Mutating a minibinder against CutA

The starting design was an 88-residue minibinder modeled against the divalent-cation tolerance protein CutA from a Euryarchaeota archaeon. Every structure and every effect on binding described here was computed, and none was measured.

Target sequence: MDMRLVLVTHPSKEHAERITRGVIDAKLAACVLVTDVKSFYNWEGTLNEDDEVVTILKTSTDKVKMLKNIFETNHD

Starting binder sequence: SERKYNVNIYRLKDGLMMEIAEVDDPEEYEDEEDDDDVDVKVFEEGGTLKVYVRPHSSDMKKDAKKSSSLIKLAFKLMGFKNVEVIVQ

Here is the predicted structure of the unmutated complex.
């Protein structure tokens, strides 16, 4: 059985925490890390800097489709 | 035999979802491709894990570059010390 590392970006910490509770309630992951990150990247010669909220979790491969559906339906 | 990684990156309404696993069989049977998916190839060169990301659209290319640090973090969390992400 394959395990997958899943990282998801969110528009807010509140959004990430709400979805995380749903993921745990649905038993799709036993543990989810929610963290703030700052992304630095070059795009067309300009250094860009973005703030993002990320959830990090491990789940089984057979649960990834259910996770994707949860994140897609709850991302607004 | 050479180890392979299955990496899928999906666009969500207001974000991205990334999933990563080491696989024995590199065939991509688990999900049908989304229009916004990227192609990812991963291999080691000189002690550095090189992650080549080829986005399917220009909007995804910008998102992939924006998310390069997250891609690097994902592989570091899998135990790789030196990771380089190249968006093509």
């Amino acid at each position: 059985m394959d395990m997958r590392l899943v990282l998801v970006t969110h528009p807010s910490k509140e959004h990430a925490e709400r979805i995380t509770r749903g993921v745990i309630d649905a038993k799709l992951a036993a543990c989810v890390l929610v963290t703030d990150v700052k992304s630095f990247y070059n795009w067309e010669g300009t250094l860009n800097e973005d703030d993002e909220v990320v959830t990090i979790l491990k789940t089984s491969t057979d649960k990834v489709k259910m996770l994707k559906n949860i994140f897609e339906t709850n991302h607004d | 035999s050479e180890r392979k990684y299955n990496v899928n990156i999906y666009r969500l309404k207001d974000g991205l979802m990334m999933e990563i696993a080491e696989v024995d069989d590199p065939e991509e049977y688990e999900d049908e491709e989304d229009d916004d998916d990227v192609d990812v190839k991963v291999f080691e060169e000189g002690g550095t894990l090189k992650v080549y990301v080829r986005p399917h659209s220009s909007d995804m290319k910008k998102d992939a570059k924006k998310s390069s640090s997250l891609i690097k973090l994902a592989f570091k969390l899998m135990g790789f010390k030196n990771v380089e992400v190249i968006v093509q």

The binder's second strand lay alongside a target strand, with Leu16, Met18 and Ile20 making backbone hydrogen bonds to the target's Thr9, Leu7 and Leu5, respectively. Between them, binder Met17 rested on the target's Val6, Val8 and Lys68, while binder Glu19 formed a salt bridge with target Arg4. From the first strand, binder Asn6 hydrogen bonded to that same arginine, and Tyr10 and Leu12 leaned against the target helix bearing Lys68 and Phe71.

The binder's second helix covered the other face of the target sheet. Its Lys61, Lys62 and Lys65 gathered around target Trp43, its Lys66 paired with target Asp50, and its Leu70, Ala74 and Leu77 met the target's Val54, Leu7, Leu5 and Ile56. This design served as the current lead until a variant outperformed it. All mutations below were in the binder.

The first variant combined Val23Ala and Asp34Ser, and its predicted engagement of the target waned. Both positions lay in loops, and neither touched the target consistently before or after. Elsewhere, the hydrogen bond from binder Asn6 to target Arg4 disappeared. An indirect effect on the binder's shape was possible, but the contacts did not reveal which mutation mattered. The starting design stayed in place.

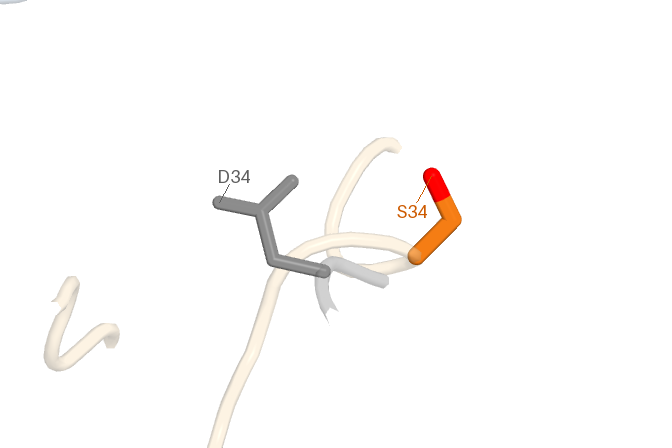
Asp34Ser with the old binder laid onto the new pose, the old side chain gray and the new one orange; target residues, blue in these close-ups, are too distant to appear here. Throughout, dashed lines are the polar contacts of just the one model drawn; the text goes by what most predictions agree on, which may be fewer bonds.

Asp31Tyr and Leu70Val together were predicted to leave binding as it was. Position 31, in the first helix, made no lasting target contact with either side chain. In the second helix, Leu70 had rested on target Val54, and the valine reached the target's Leu7 and Thr9 as well. A shorter hydrophobic side chain apparently fitted this patch without offering an advantage, and neither mutation was kept.

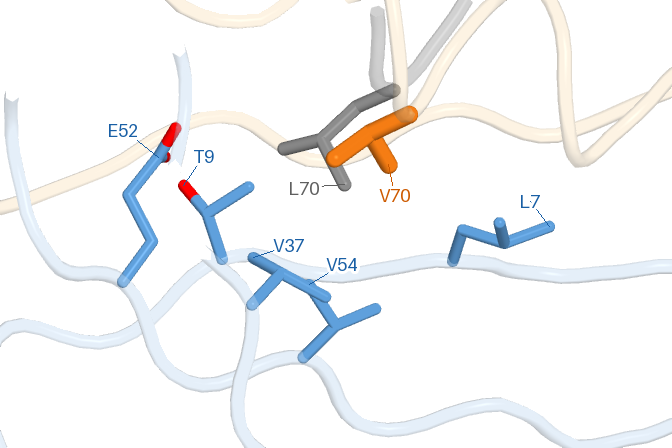
Leu70Val with the target's Leu7, Thr9, Val37, Glu52 and Val54.

The variant with Asp31Tyr alone was predicted to bind about as well as the current lead. This time the tyrosine lay against the target's Val64 and Lys65, which the aspartate had not engaged, and binder Tyr29 met target Thr61. These added contacts at the margin seemed to be worth little, and the mutation was set aside.

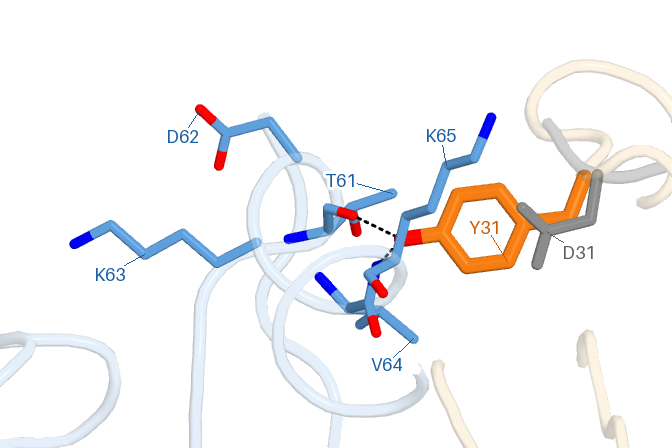
Asp31Tyr with target residues Thr61 through Lys65.

With Lys13Tyr and Asp14Ile, the predicted grip on the target was looser than before. In this loop between the first two strands, Lys13 had touched target Asp76 and Asp14 had touched target Pro11. The tyrosine moved to the target's His75, and the isoleucine to its His15, Phe71 and His75. Two bulky, uncharged side chains may have suited an exposed turn poorly, though their effects could not be separated. The current lead was retained.

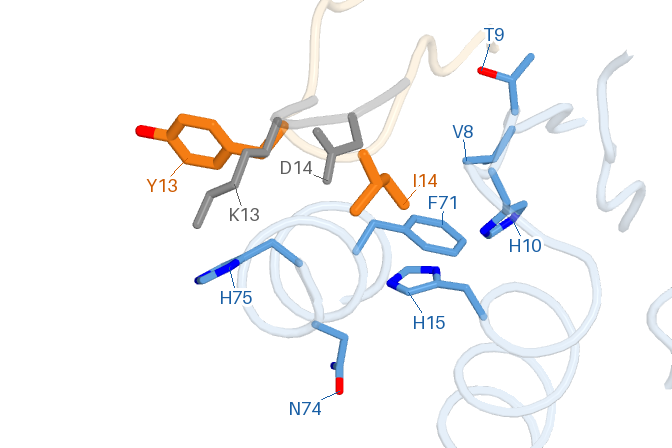
Lys13Tyr and Asp14Ile with target residues including His15, Phe71 and His75.

The modeled complex suggested that Lys62Ile and Ala74Phe, both in the second helix, loosened binding relative to the current lead. Ile62 kept the lysine's contact with target Trp43 and added Tyr41. Phe74 spread from the alanine's partner, target Leu7, onto Leu5 and Ile56. The ring may have been too large for the space between helix and sheet, or the lysine may have been better suited to its site. The pair was dropped.

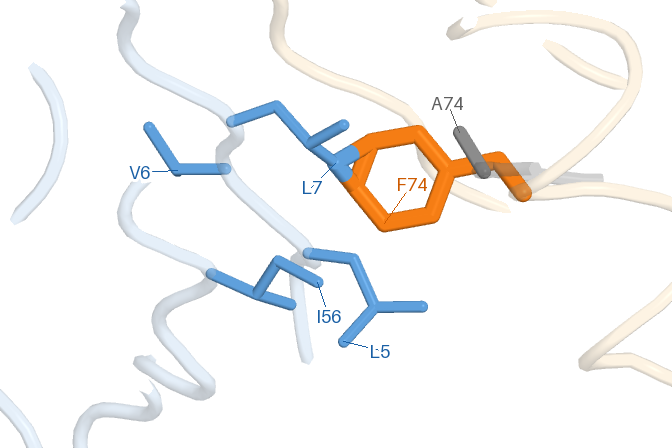
Ala74Phe with the target's Leu5, Val6, Leu7 and Ile56.

With Lys13Pro and Lys61Arg, predicted engagement of the target intensified. Pro13 sat against the target's Glu72 and His75 instead of Asp76, while Arg61 lay on target Trp43 as the lysine had. Binder Asp14 gained hydrogen bonds to target His15 and the backbone of target Asp76, although binder Leu12 lost touch with target Glu72. Proline restricts the backbone and may have steadied the loop, and arginine's flat, charged group stacks well on tryptophan. Either could have contributed, and both were carried forward in the new lead.

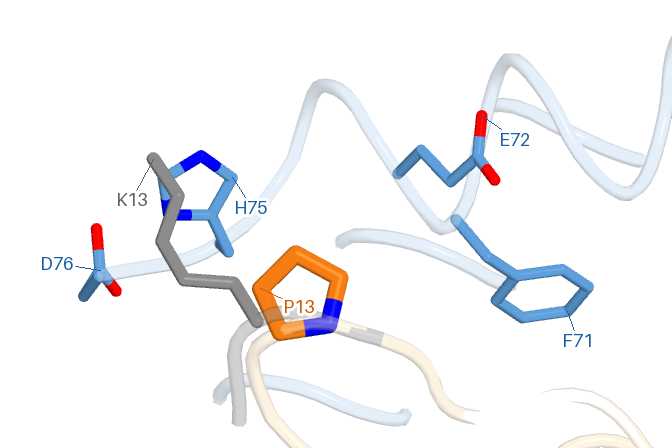
Lys13Pro with the target's Phe71, Glu72, His75 and Asp76.

The computed effect of Leu16Trp with Lys66Leu was to weaken binding. Trp16 preserved the strand's hydrogen bonds to target Thr9 and added nothing. Lys66 had lain against the target's Tyr41, Asp50 and Glu52, with a salt bridge to Asp50, whereas the leucine retained only Tyr41. Binder Asn6 and Asp14 also lost their hydrogen bonds to target Arg4 and His15. Removing a positive charge beside two acidic residues was a plausible cost, although the tryptophan could have shared the blame. Neither was adopted.

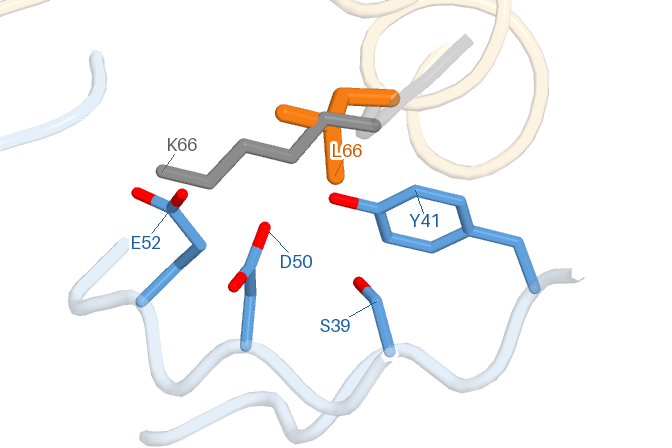
Lys66Leu with the target's Ser39, Tyr41, Asp50 and Glu52.

The Glu32Gln variant was expected to bind about as avidly as the current lead. Neither side chain at this first-helix position held a contact with the target, so the charge there appeared to matter little. Glu32 stayed.

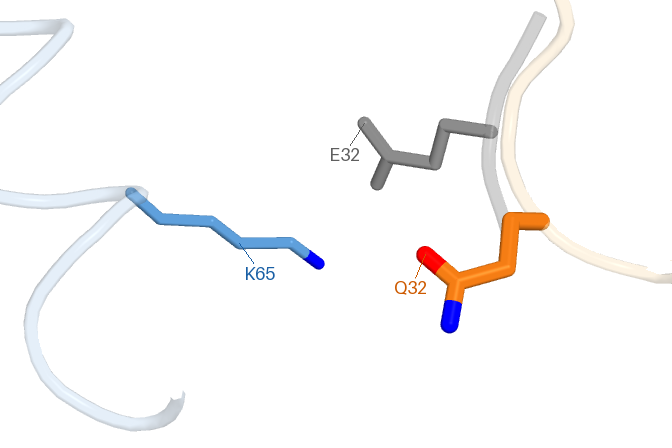
Glu32Gln with the target's Lys65.

Leu16Phe and Asp31Glu gave a looser predicted grip than before. Phe16 maintained the backbone pairing with target Thr9 and also pressed against that residue, while position 31 remained clear of the target. The contacts offered no evident cause for the decline, although both variants with an aromatic residue at position 16 had now fared worse. The current lead was unchanged.

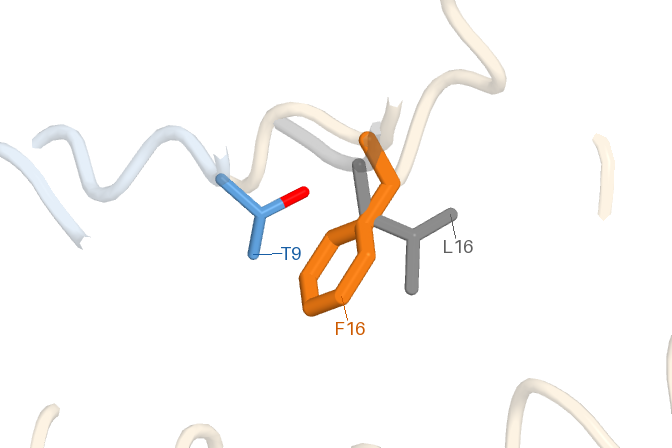
Leu16Phe with the target's Thr9.

In the model, Met17Phe with Ala74Glu loosened binding to the target. Phe17 kept the methionine's contacts with the target's Val6, Val8 and Lys68 and extended to Val64, Leu67 and Phe71. Glu74, however, placed a carboxylate against the target's Leu5 and Leu7, where alanine had touched Leu7 alone. The hydrogen bonds to target Arg4 from binder Asn6, and to target His15 from binder Asp14, were lost too. A charge among hydrophobic side chains seemed the likelier liability, and the variant was discarded.

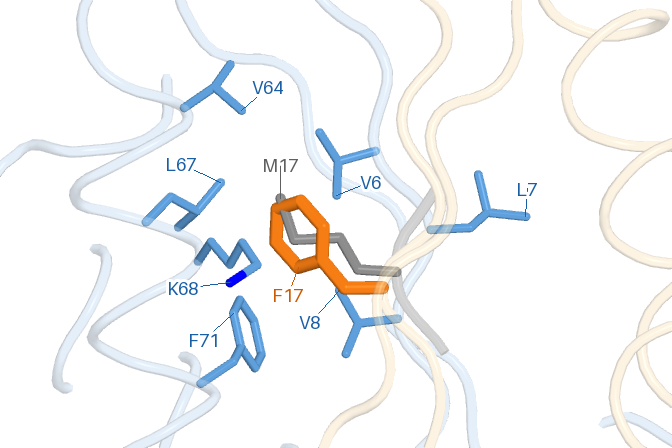
Met17Phe with target residues including Val6, Val8, Val64, Leu67, Lys68 and Phe71.

Engagement of the target by the Met18Leu variant was predicted to intensify. The residue's own backbone pairing with target Leu7 was unchanged, and the differences appeared in the second helix. Binder Leu70 gained target Thr9 and binder Leu73 gained target Leu7, while binder Lys66 lost its close packing against target Asp50. The branched, less flexible leucine may have helped the helix settle onto the sheet. As the only mutation, it could be credited with the gain, and this variant became the current lead.

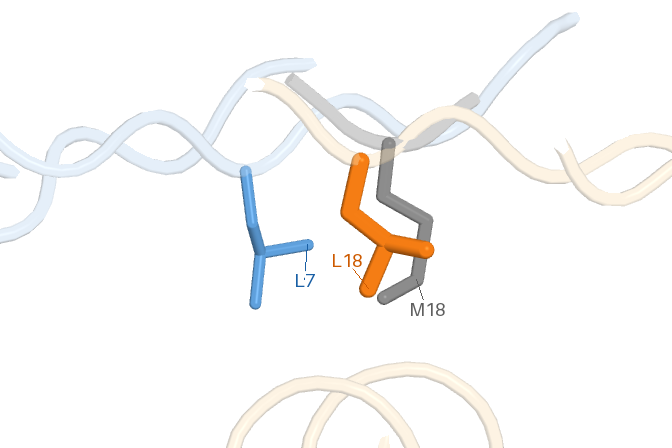
Met18Leu with the target's Leu7.

Met17Phe paired with Asp34Glu had essentially no computed effect on binding. The ring again reached beyond the methionine's partners to the target's Val64, Leu67 and Phe71, and loop position 34 still had no stable contact. Meanwhile, binder Asp14 lost its hydrogen bond to target His15 and binder Leu70 lost target Leu7. Gains and losses may have offset each other, and the pair was not retained.

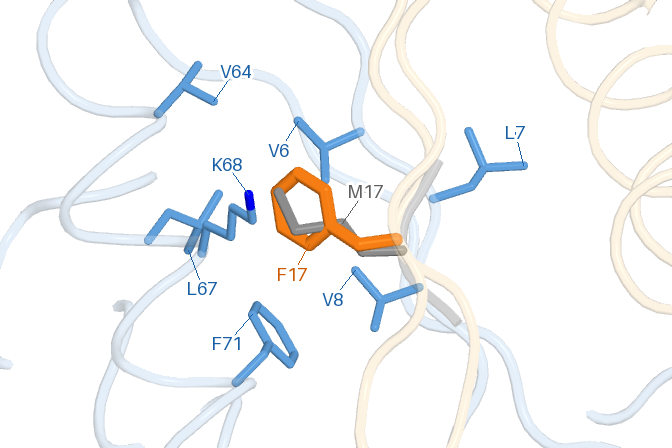
Met17Phe with the target's Val6, Val8, Val64, Leu67, Lys68 and Phe71 among the residues drawn.

The variant carrying Leu18Met and Lys62Tyr was predicted to bind less avidly than the current lead. Tyr62 lay on the target's Tyr41 and Trp43, as the lysine did in the current lead, and added a hydrogen bond to Tyr41. Methionine preserved the backbone pairing at position 18, but the helix contacts that had arrived with leucine, binder Leu70 to target Thr9 and binder Leu73 to target Leu7, vanished. That reversal supported a role for Leu18 in seating the helix and left the tyrosine's own effect uncertain. Leu18 and Lys62 stayed.

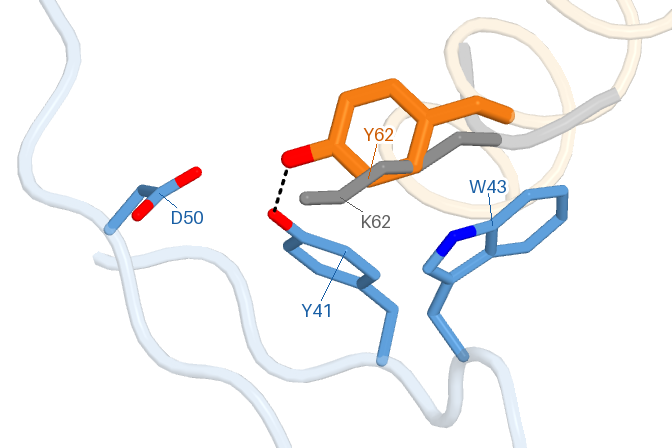
Lys62Tyr with the target's Tyr41, Trp43 and Asp50.

With Asp14Lys and Ala74Ile, the predicted grip was far looser than before. Lys14 still touched target Pro11 but gave up the aspartate's contact with His75 and its hydrogen bonds to His15 and the Asp76 backbone. It also exchanged one like-charged neighbor, target Asp76, for another, target Arg18. Ile74 added target Leu5 to Leu7, yet binder Leu70, Leu73 and Leu77 lost the target's Thr9, Leu7 and Ile56, respectively, as though the larger side chain had propped the helix away. Both sites may have suffered, and the variant was rejected.

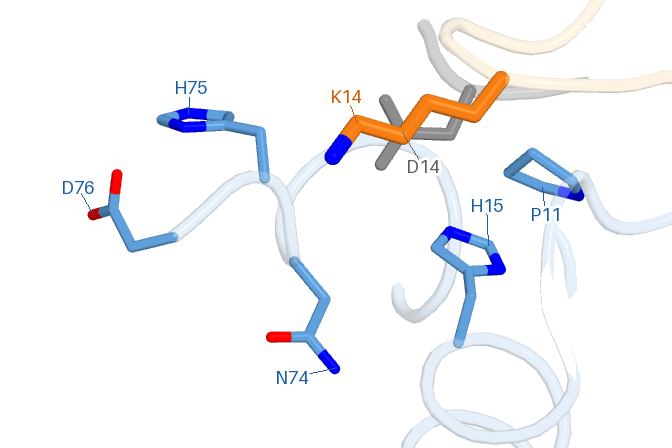
Asp14Lys with the target's Pro11, His15, Asn74, His75 and Asp76.

The modeled complex suggested that Gly15Ser and Ser69Tyr did not appreciably change binding. Gly15, in the second strand, had only grazed target Thr9, whereas serine hydrogen bonded to its backbone and touched target Phe71. In the second helix, Ser69 had merely brushed target Phe40, and tyrosine covered the target's Val37, Ser39 and Glu52, hydrogen bonding to the last. Binder Asp14 lost its bond to target His15, but it was unclear why the additions yielded no net benefit. Neither mutation was carried forward.

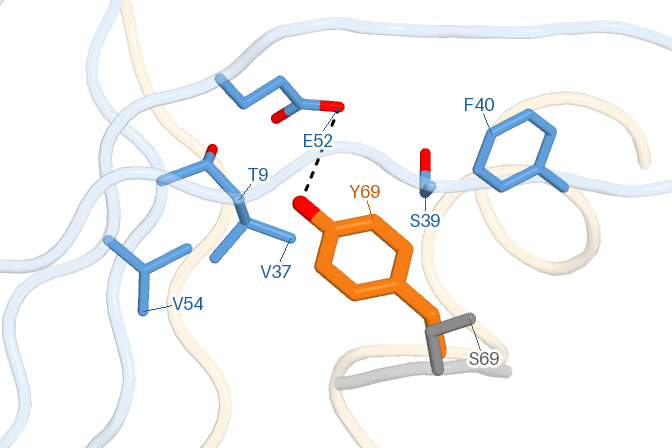
Ser69Tyr with target residues including Val37, Ser39, Phe40 and Glu52.

With Leu12Val and Asp31Glu, predicted engagement persisted about unchanged. Val12, in the first strand, met target Phe71 as leucine had, and Glu31 lost the aspartate's faint contact with target Lys65. Target Lys68 gained a hydrogen bond from binder Tyr10 and a salt bridge from binder Glu19, while binder Leu70 slipped off target Thr9. A smaller hydrophobic residue seemed adequate at position 12, but the current lead was kept.

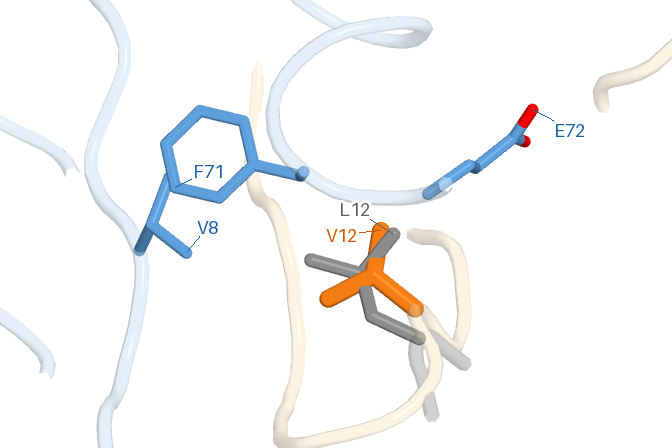
Leu12Val with the target's Val8, Phe71 and Glu72.

What Leu70Ala did to predicted binding was weaken it. Leucine had spanned the target's Leu7, Thr9 and Val54, and alanine reached only Leu7. Despite a few new contacts nearby, binder Lys66 lost its salt bridge to target Asp50 and binder Leu73 left target Leu7. Since valine had been tolerated in an earlier background, the site appeared to need more hydrophobic bulk than a methyl group. Leu70 was retained.

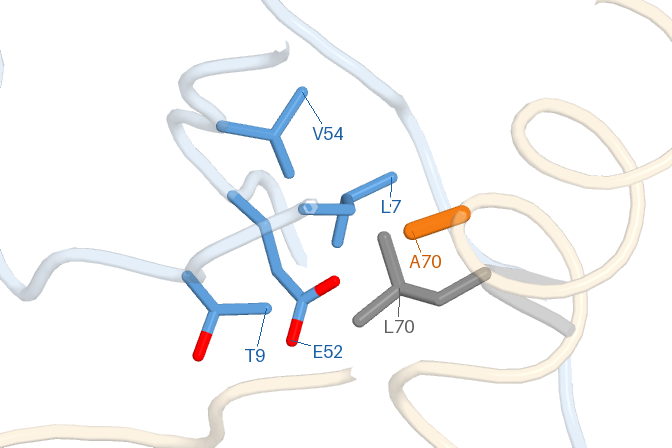
Leu70Ala with the target's Leu7, Thr9, Glu52 and Val54.

The variant with Met17Phe and Phe80Val was predicted to bind more avidly than the current lead. Phe17 once more added the target's Val64, Leu67 and Phe71 to the methionine's contacts, bridging the target's sheet and helix. Binder Leu12 regained target Glu72, and binder Ile20 packed against target Leu5. Loop position 80 had no persistent target contact as either residue, so any contribution from it was presumably indirect. Phe17 had accompanied worse, unchanged and better predictions with different partners, so the gain could be assigned only to the pair. Both were kept.

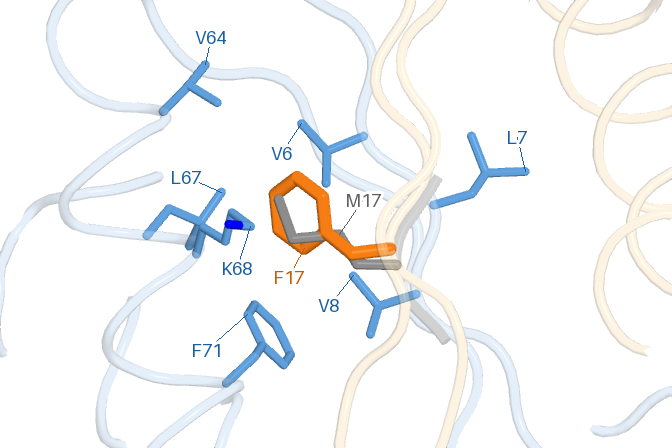
Met17Phe with the target's Val6, Leu7, Val8, Val64, Leu67, Lys68 and Phe71.

This variant was the best overall, carrying Lys13Pro, Met17Phe, Met18Leu, Lys61Arg and Phe80Val. It was predicted to bind far better than the starting design, and its interface was modeled with confidence.

Final binder sequence: SERKYNVNIYRLPDGLFLEIAEVDDPEEYEDEEDDDDVDVKVFEEGGTLKVYVRPHSSDMRKDAKKSSSLIKLAFKLMGVKNVEVIVQ

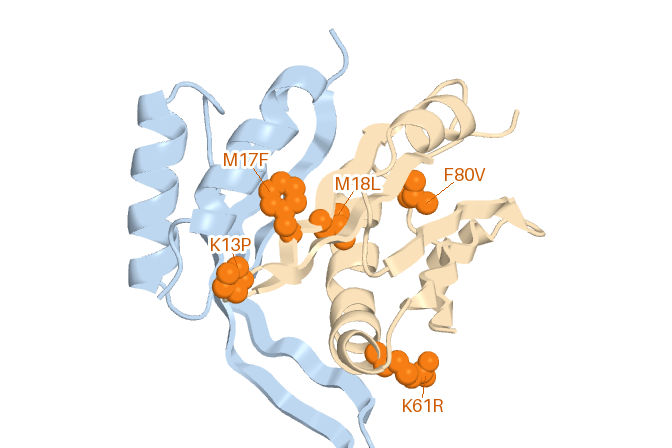
The whole final complex, with the target pale blue, the binder pale orange and the side chains that differ from the start as orange spheres.

Taken together, the predictions favored a binder that paired its strand with the target's Leu5, Leu7 and Thr9 and covered both faces of that sheet. Along the binder strand, they favored leucine at 18 and keeping leucine rather than an aromatic residue at 16. Phenylalanine at 17 filled the hydrophobic pocket between the target's sheet and helix, though it improved the prediction only in company with Val80. Binder Asn6 and Glu19 supplied polar partners for target Arg4, position 12 took leucine or valine against target Phe71, and the loop did best with Pro13 and Asp14.

On the binder helix, the predictions favored long, positive side chains at 61, 62 and 66, facing the target's Trp43, Tyr41, Asp50 and Glu52. They also favored a medium-sized hydrophobic residue at 70, with leucines at 73 and 77 around a small Ala74. Alanine at 70 was disfavored on its own. Larger or charged residues at 74, isoleucine or lysine at 14, and loss of the positive charge at 62 or 66 appeared only in poorer variants, always alongside another mutation. Extra contacts at the margins, as from tyrosine at 31 or 69, brought no predicted gain.